# Fitting a minibinder to S-adenosylmethionine decarboxylase

This site on bacterial S-adenosylmethionine decarboxylase proenzyme mixes strand edges, hydrophobic side chains and charged groups. A binder must cover the oily surfaces while replacing the hydrogen bonds that polar groups lose when water leaves.

Target sequence: MVENKYIFHNTPAADRGLEQNHSDSNALGHQLMVEYYGCSPELLNDKAHIRGAMLEAASATGATVVGEVFHGFSPHGISGVVVIAESHLAIHTWPEYGYAALDLFTCGDVVDPYKGFDLLRRELGAVRFEVREFFRGRLKPLSGRIRHKPSIVEE

Starting 63-residue binder: MYAMLEVKLKDSELESPLEVAKKKADELREKFNLDKGGQAAIQFSEGNPLIVVVGEEAFEILQ

Modelled complex:
Amino acid sequence: MVENKYIFHNTPAADRGLEQNHSDSNALGHQLMVEYYGCSPELLNDKAHIRGAMLEAASATGATVVGEVFHGFSPHGISGVVVIAESHLAIHTWPEYGYAALDLFTCGDVVDPYKGFDLLRRELGAVRFEVREFFRGRLKPLSGRIRHKPSIVEE
Amino acid sequence: MYAMLEVKLKDSELESPLEVAKKKADELREKFNLDKGGQAAIQFSEGNPLIVVVGEEAFEILQ
């Protein structure tokens, strides 16, 4: 057990839409967005480095890479996508601000994106980062019963 | 409802703050019976504690 200082903060949520809780795989996937700040401008403008770092990050997450595209902009900046079997990993860099934006949408639990994000943090030299994670494709089951439109209940 | 945790990273954890954050987010969700697929917001800056928030309005809590 680490000796971290813990601060708990709970708020009552009875009137704030608790019924939208969807913990039982009602979502098709997760979206993760990472902001990398204070990155090395030289590394953010190095297309070969960014491509290598992104491919290593995809591999570290346990994803199967199926393709990739990277493009360098004038006068600077890189945009790239790594296509993985379950979705994609995308990056866009702003060397002039030492900033990079990373996106991951994944449909499965076998991908561990956080290992990839840490690898990218180190490869970009980021001194600060923020991560936002949320559900996508939230499908509300009506009742689990067959509706009068049978094509909806076929697998 | 949300849960928030400030983590003082040990030296060994500075190499993998996001892996620590993921582990802590899972622990918070389990401890407080929160939606395991709910929102999470994580913030890190060198020299400061790692901040992890899970649950409703997590993005707004860290704004």
């Amino acid at each position: 057990m680490v000796e971290n200082k813990y601060i708990f903060h709970n708020t009552p949520a009875a009137d704030r839409g608790l019924e939208q809780n969807h913990s039982d795989s009602n979502a098709l996937g997760h979206q993760l967005m990472v902001e990398y700040y204070g990155c090395s401008p030289e590394l953010l403008n190095d297309k070969a480095h960014i491509r290598g770092a992104m491919l290593e990050a995809a591999s570290a997450t346990g994803a199967t890479v199926v393709g990739e595209v990277f493009h360098g902009f004038s006068p600077h900046g890189i945009s790239g996508v790594v296509v993985i079997a379950e979705s994609h990993l995308a990056i866009h860099t702003w060397p002039e601000y030492g900033y990079a934006a990373l996106d991951l949408f994944t449909c499965g639990d076998v991908v561990d994106p956080y290992k990839g994000f840490d690898l990218l943090r180190r490869e970009l030299g980021a001194v600060r980062f923020e991560v936002r994670e949320f559900f996508r494709g939230r499908l509300k089951p009506l009742s689990g019963r067959i509706r009068h439109k049978p094509s909806i209940v076929e697998e | 409802m949300y849960a928030m945790l400030e983590v003082k990273l040990k030296d060994s954890e500075l190499e993998s703050p996001l892996e620590v954050a993921k582990k802590k987010a899972d622990e918070l969700r389990e401890k407080f019976n929160l939606d395991k697929g709910g929102q999470a917001a994580i913030q890190f800056s060198e020299g400061n504690p790692l901040i992890v928030v899970v649950g409703e309005e997590a993005f707004e809590i860290l704004q």

All structures here are computed, and each outcome reflects a model's assessment of the interface rather than a measurement.

Initially, the binder's first strand lies along the target's N-terminal segment, its second strand pairs with target residues 127 to 133, and its second helix faces target Tyr114. Mutations always refer to the binder. Each variant is made from and compared with the running best.

## The strands and their flanking residues

What does Y2A + E15L do?

Predicted affinity falls sharply. Binder Tyr2 had touched target His9 and Thr11, while Glu15, in the first helix, had backbone hydrogen bonds to target Arg121 and Arg122. The variant cannot be placed reliably, so its contacts offer no explanation.

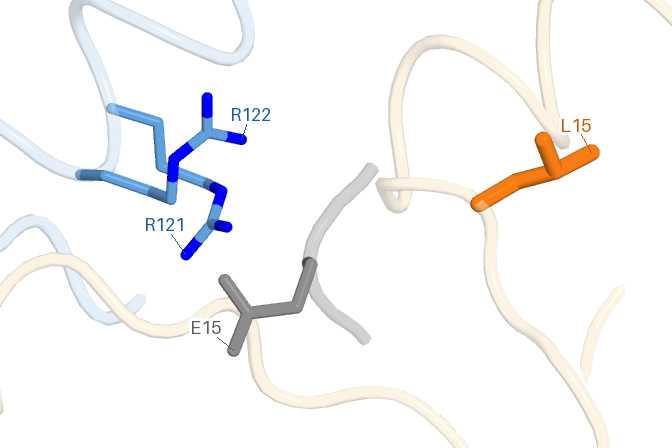
E15L is overlaid on the earlier pose, with the old side chain gray, the new one orange, and target Arg121 and Arg122 blue. In every panel, a dashed line is a polar contact in that particular model; the text goes by what most predictions agree on, which may be fewer bonds.

How does F44V + F59Q fare?

It brings a large predicted loss and an uncertain binding position. Binder Phe44 had rested on target Phe129, and the loop residue Phe59 on target Arg132, Glu133 and Phe134. Removing both rings plausibly sacrifices buried surface.

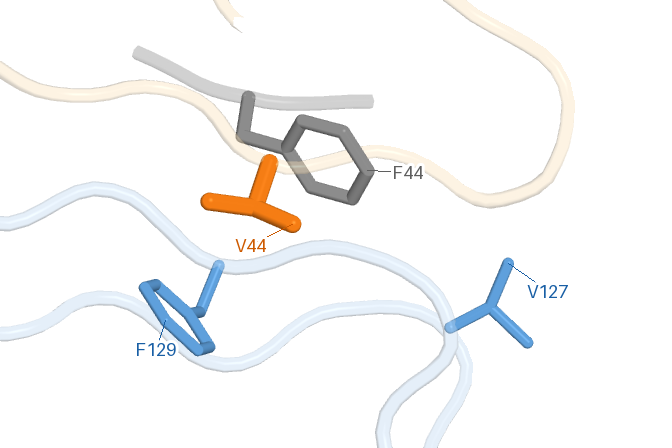
F44V is shown with target Val127 and Phe129.

What follows from E6I + L14Q + I42E + E46D?

These mutations are expected to hurt greatly, and no dependable complex emerges. One suspect is I42E, which puts a charge where the second strand had met target Tyr114 and Val131, though the others may contribute.

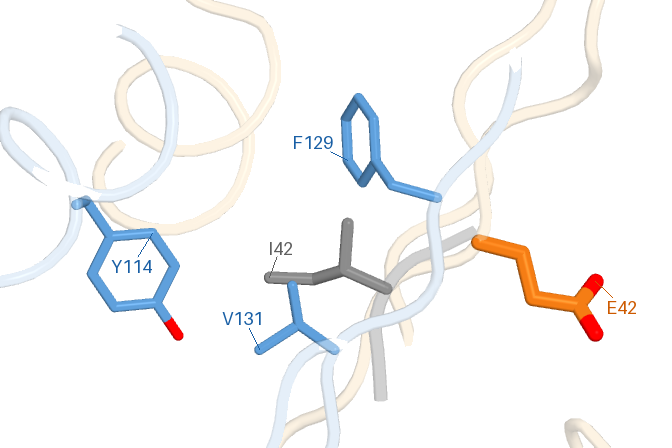
I42E is overlaid on the earlier pose beside target Tyr114, Phe129 and Val131.

What about K8F + K10E?

Predicted affinity holds level, so the starting design remains the running best. In this binder loop, Phe8 gains contact with target Val2, Glu3 and Asn4, while position 10 lets go of Val2. The changes may offset each other.

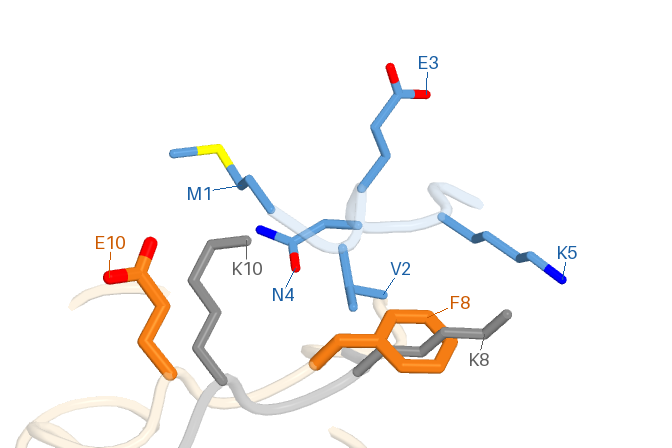
K8F + K10E appears with target Met1 through Lys5.

## The second helix and the strand beside it

What is the effect of L18F + D35S?

Predicted affinity rises sharply, making this the running best. In the second helix, Leu18 had contacted target Tyr114, Phe117, Asp118, Phe129 and Val131. Phe18 keeps these and reaches target Val34, Tyr36 and Arg121, suggesting that its ring fills an aromatic pocket more completely. Binder loop position 35 also trades contact with target Asn21 for a hydrogen bond to the His22 backbone, so the credit cannot be divided.

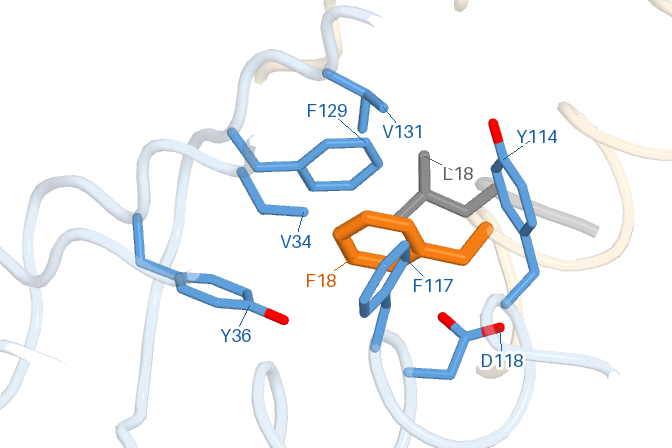
L18F is shown among target Val34, Tyr36, Tyr114, Phe117 and Phe129.

How does N33G + F44M compare?

The predicted loss is large, and the contacts explain little. Binder position 33 has no steady partner either way, and Met44 still pairs with and touches target Phe129, although binder Lys36 leaves target Phe135. Glycine may loosen the loop, or methionine may fit less snugly than a ring.

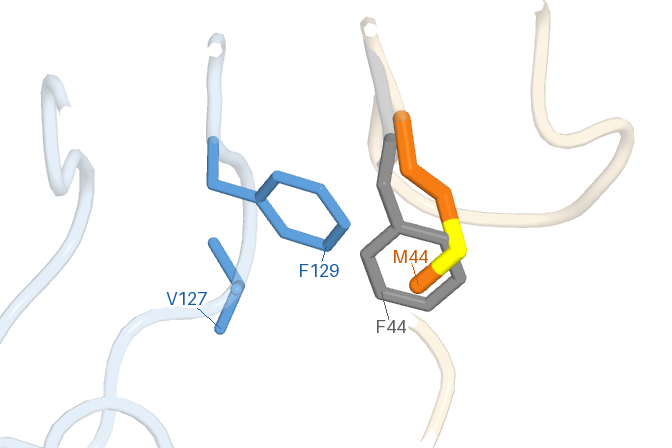
F44M appears beside target Val127 and Phe129.

What happens with F18L + A40V?

Predicted affinity falls steeply. Binder Leu18 gives up target Val34, Tyr36, Arg121 and Val131, consistent with an underfilled pocket. Binder Val40 keeps only its backbone pairing with target Glu133, and binder Arg29 loses its salt bridge there.

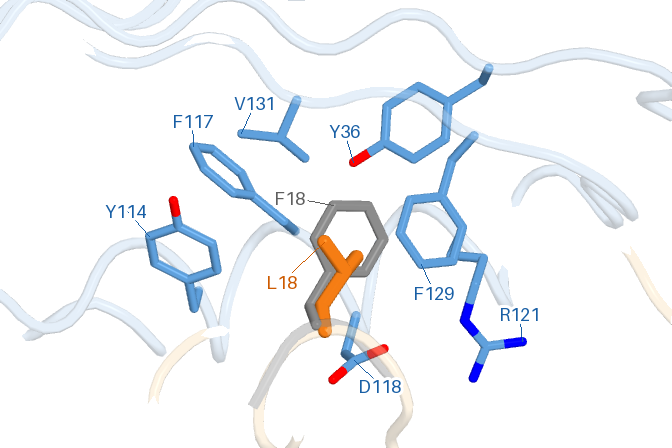
F18L is shown with target Tyr36, Phe117, Arg121 and Val131.

Where does P17I + F18A + K22Y + E56Q lead?

It leads to a large predicted loss. Binder Ile17 keeps proline's partners, and Tyr22 retains target Tyr114 but drops Asp112. Binder Ala18 reaches only target Phe117 and Asp118, so its methyl group probably leaves much of the pocket empty.

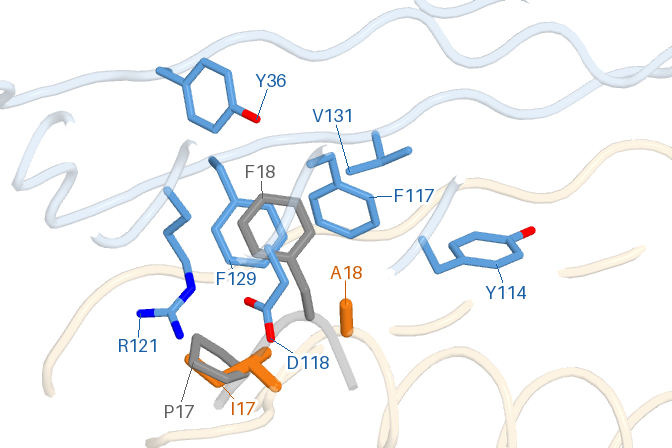
P17I + F18A appears with target Tyr36, Phe117, Arg121 and Phe129.

And E6T + F18Q + Q43H + E46W?

This set is expected to hurt badly, and its placement is unreliable. A polar amide at binder position 18 seems poorly suited to the pocket. However, the other positions had touched target Lys5, Glu130 and Val127 and could share the blame.

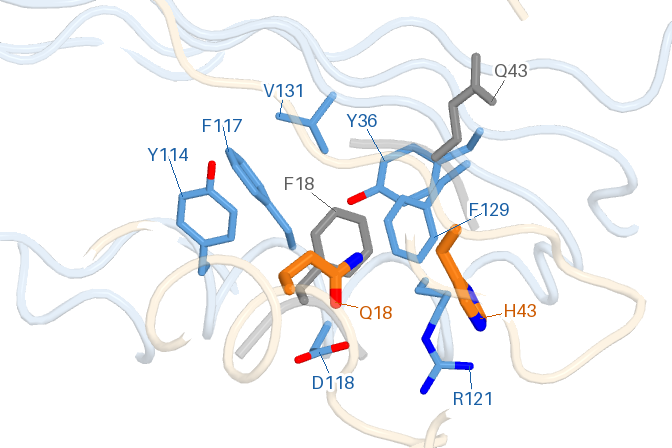
F18Q + Q43H is overlaid on the earlier pose near target Tyr114, Phe129 and Val131.

What does V7T + S45D bring?

It brings a predicted gain and becomes the running best. In the first strand, Thr7 hydrogen-bonds to target Asn4, which valine merely touched. In the second, Asp45 stays against target Arg128, where a negative charge may be welcome, though no salt bridge is seen. The gain comes despite binder Arg29 and Lys36 losing their target contacts.

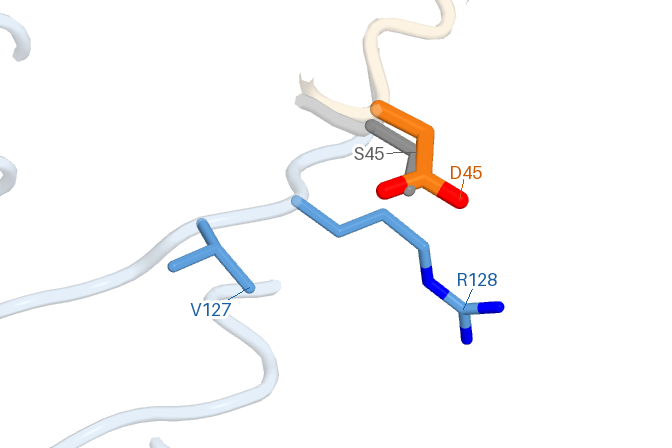
S45D is shown beside target Val127 and Arg128.

How does M4V + F18M + G37W + I42W turn out?

Predicted affinity falls far. Binder Val4 and Trp42 preserve existing contacts, Trp37 adds loop contacts including target Asp24 and Phe135, and salt bridges form to target Glu133. Yet binder Met18 loses target Tyr36, Tyr114, Arg121 and Val131. Poorer pocket filling may outweigh the additions, or the bulky tryptophans may strain the fit.

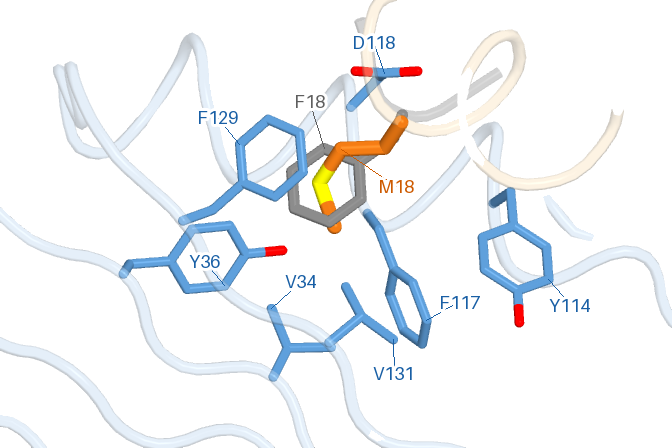
F18M appears among target Val34, Tyr36, Tyr114 and Val131.

## The chain ends and the interface rim

What comes of M1N + E56Q?

Predicted affinity is essentially unchanged, and the running best stays. Binder Asn1 keeps target Phe8 and Asn10 and adds hydrogen bonds to Asn10 and Thr11, while position 56 still only grazes the target. Such peripheral bonds may simply replace bonds to water.

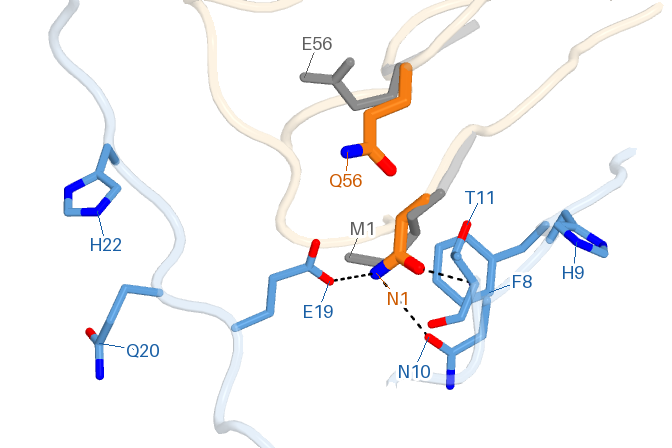
M1N + E56Q is shown with target Phe8, Asn10, Thr11 and Glu19.

What does M1G + D45N do?

It makes little predicted difference and is not kept. Binder Gly1 exchanges contact with target Phe8 and Asn10 for a backbone hydrogen bond to Thr11. Binder Asn45 still lies against target Arg128, suggesting that a negative charge is not essential there.

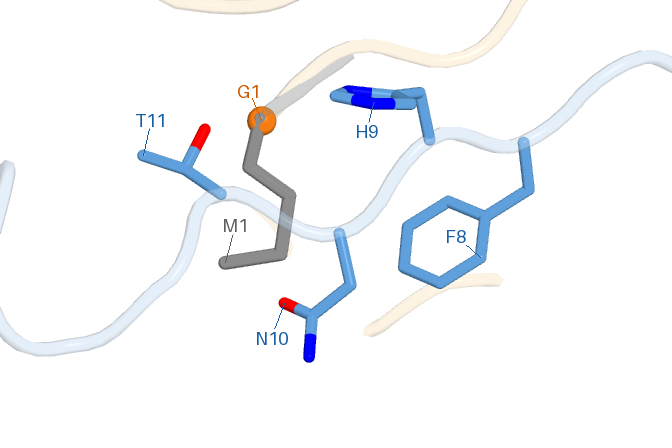
M1G appears beside target Phe8 through Thr11.

How does A25K + L34F + A40V + E57D fare?

It is expected to help and becomes the running best. Where alanine had no steady partner, binder Lys25 reaches from the second helix to form a salt bridge with target Glu133. Binder Val40 adds contact with that same glutamate, and Phe34 settles against target Phe8, which leucine only brushed. Binder position 57 remains unengaged. Charge pairing and added nonpolar contact may both contribute.

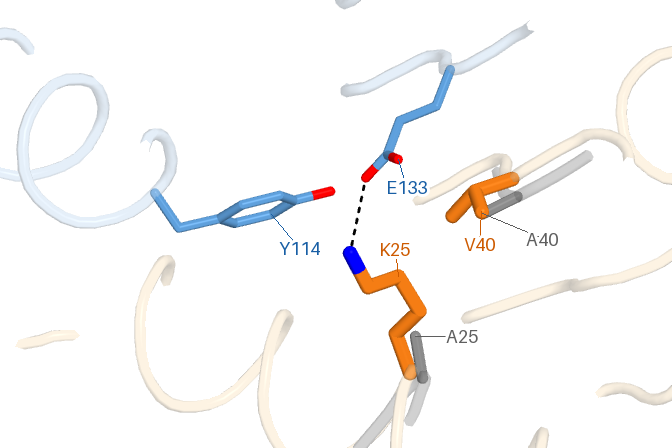
A25K + A40V is shown with target Tyr114 and Glu133.

What follows from E46I + F59E?

A large predicted loss follows. Binder Ile46 preserves the pairing and contact with target Val127, but Glu59 abandons target Arg132, Glu133 and Phe134. F59E is the likelier cause, since a carboxylate cannot replace a ring's flat surface and may be repelled by Glu133.

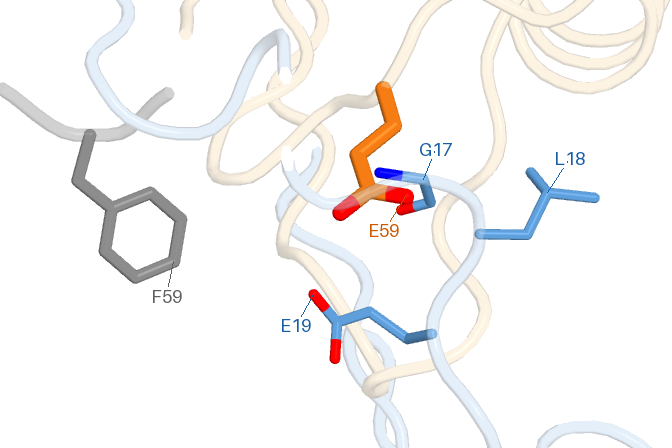
F59E is shown with the old binder overlaid on the new pose, alongside target Gly17, Leu18 and Glu19.

What about M4Q + E56K?

Predicted affinity stays about level, and neither mutation is kept. Like methionine, binder Gln4 touches target Ile7 and pairs with it through the backbone, which may explain the tolerance. Binder position 56 loses only a glancing contact with target Glu19.

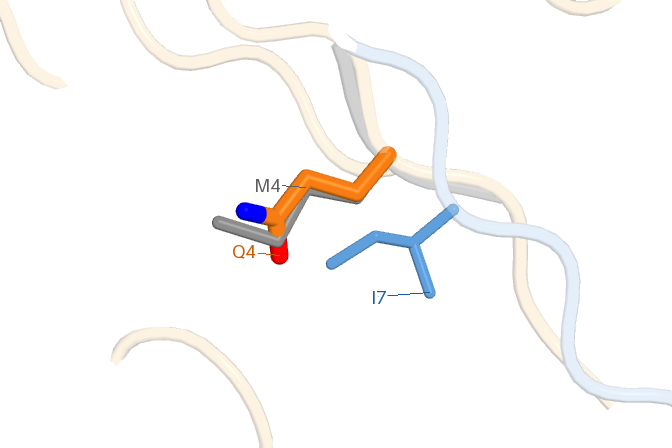
M4Q appears beside target Ile7.

## The whole interface

The overall best design carries V7T + L18F + A25K + L34F + D35S + A40V + S45D + E57D. Its interface is confidently modelled, with a large predicted gain over the start.

Final sequence: MYAMLETKLKDSELESPFEVAKKKKDELREKFNFSKGGQVAIQFDEGNPLIVVVGEDAFEILQ

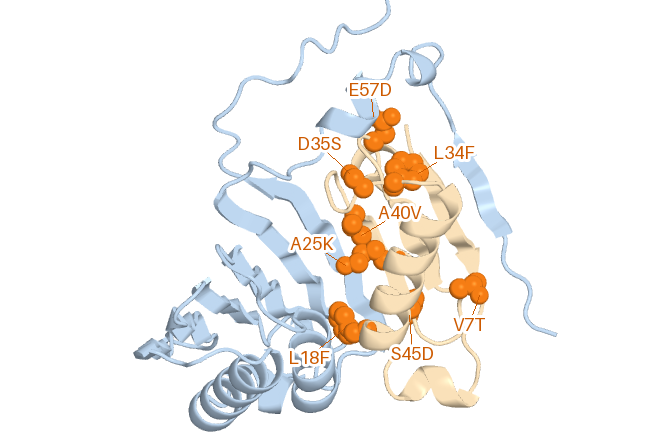
The final complex shows the target in pale blue and the binder in pale orange, with side chains that differ from the start as orange spheres.

The predictions most consistently favor phenylalanine at binder position 18, in the pocket lined by target Val34, Tyr36, Tyr114, Phe117, Phe129 and Val131. Variants replacing it with leucine, alanine, glutamine or methionine all fare far worse, though each carries other mutations too.

Around that pocket, they favor backbone pairing with both target strands, a hydrophobic binder Ile42 against target Tyr114 and Val131, and aromatic rings at binder positions 44 and 59. At the rim, the favored combinations place binder Thr7 by target Asn4, binder Phe34 on target Phe8, and binder Lys25 and Val40 at target Glu133.

Binder positions 1, 4, 45 and 56 appear tolerant. The predictions argue against underfilling the pocket, putting acidic side chains at positions 42 or 59, or relying on extra rim contacts to make up for a weakened hydrophobic center.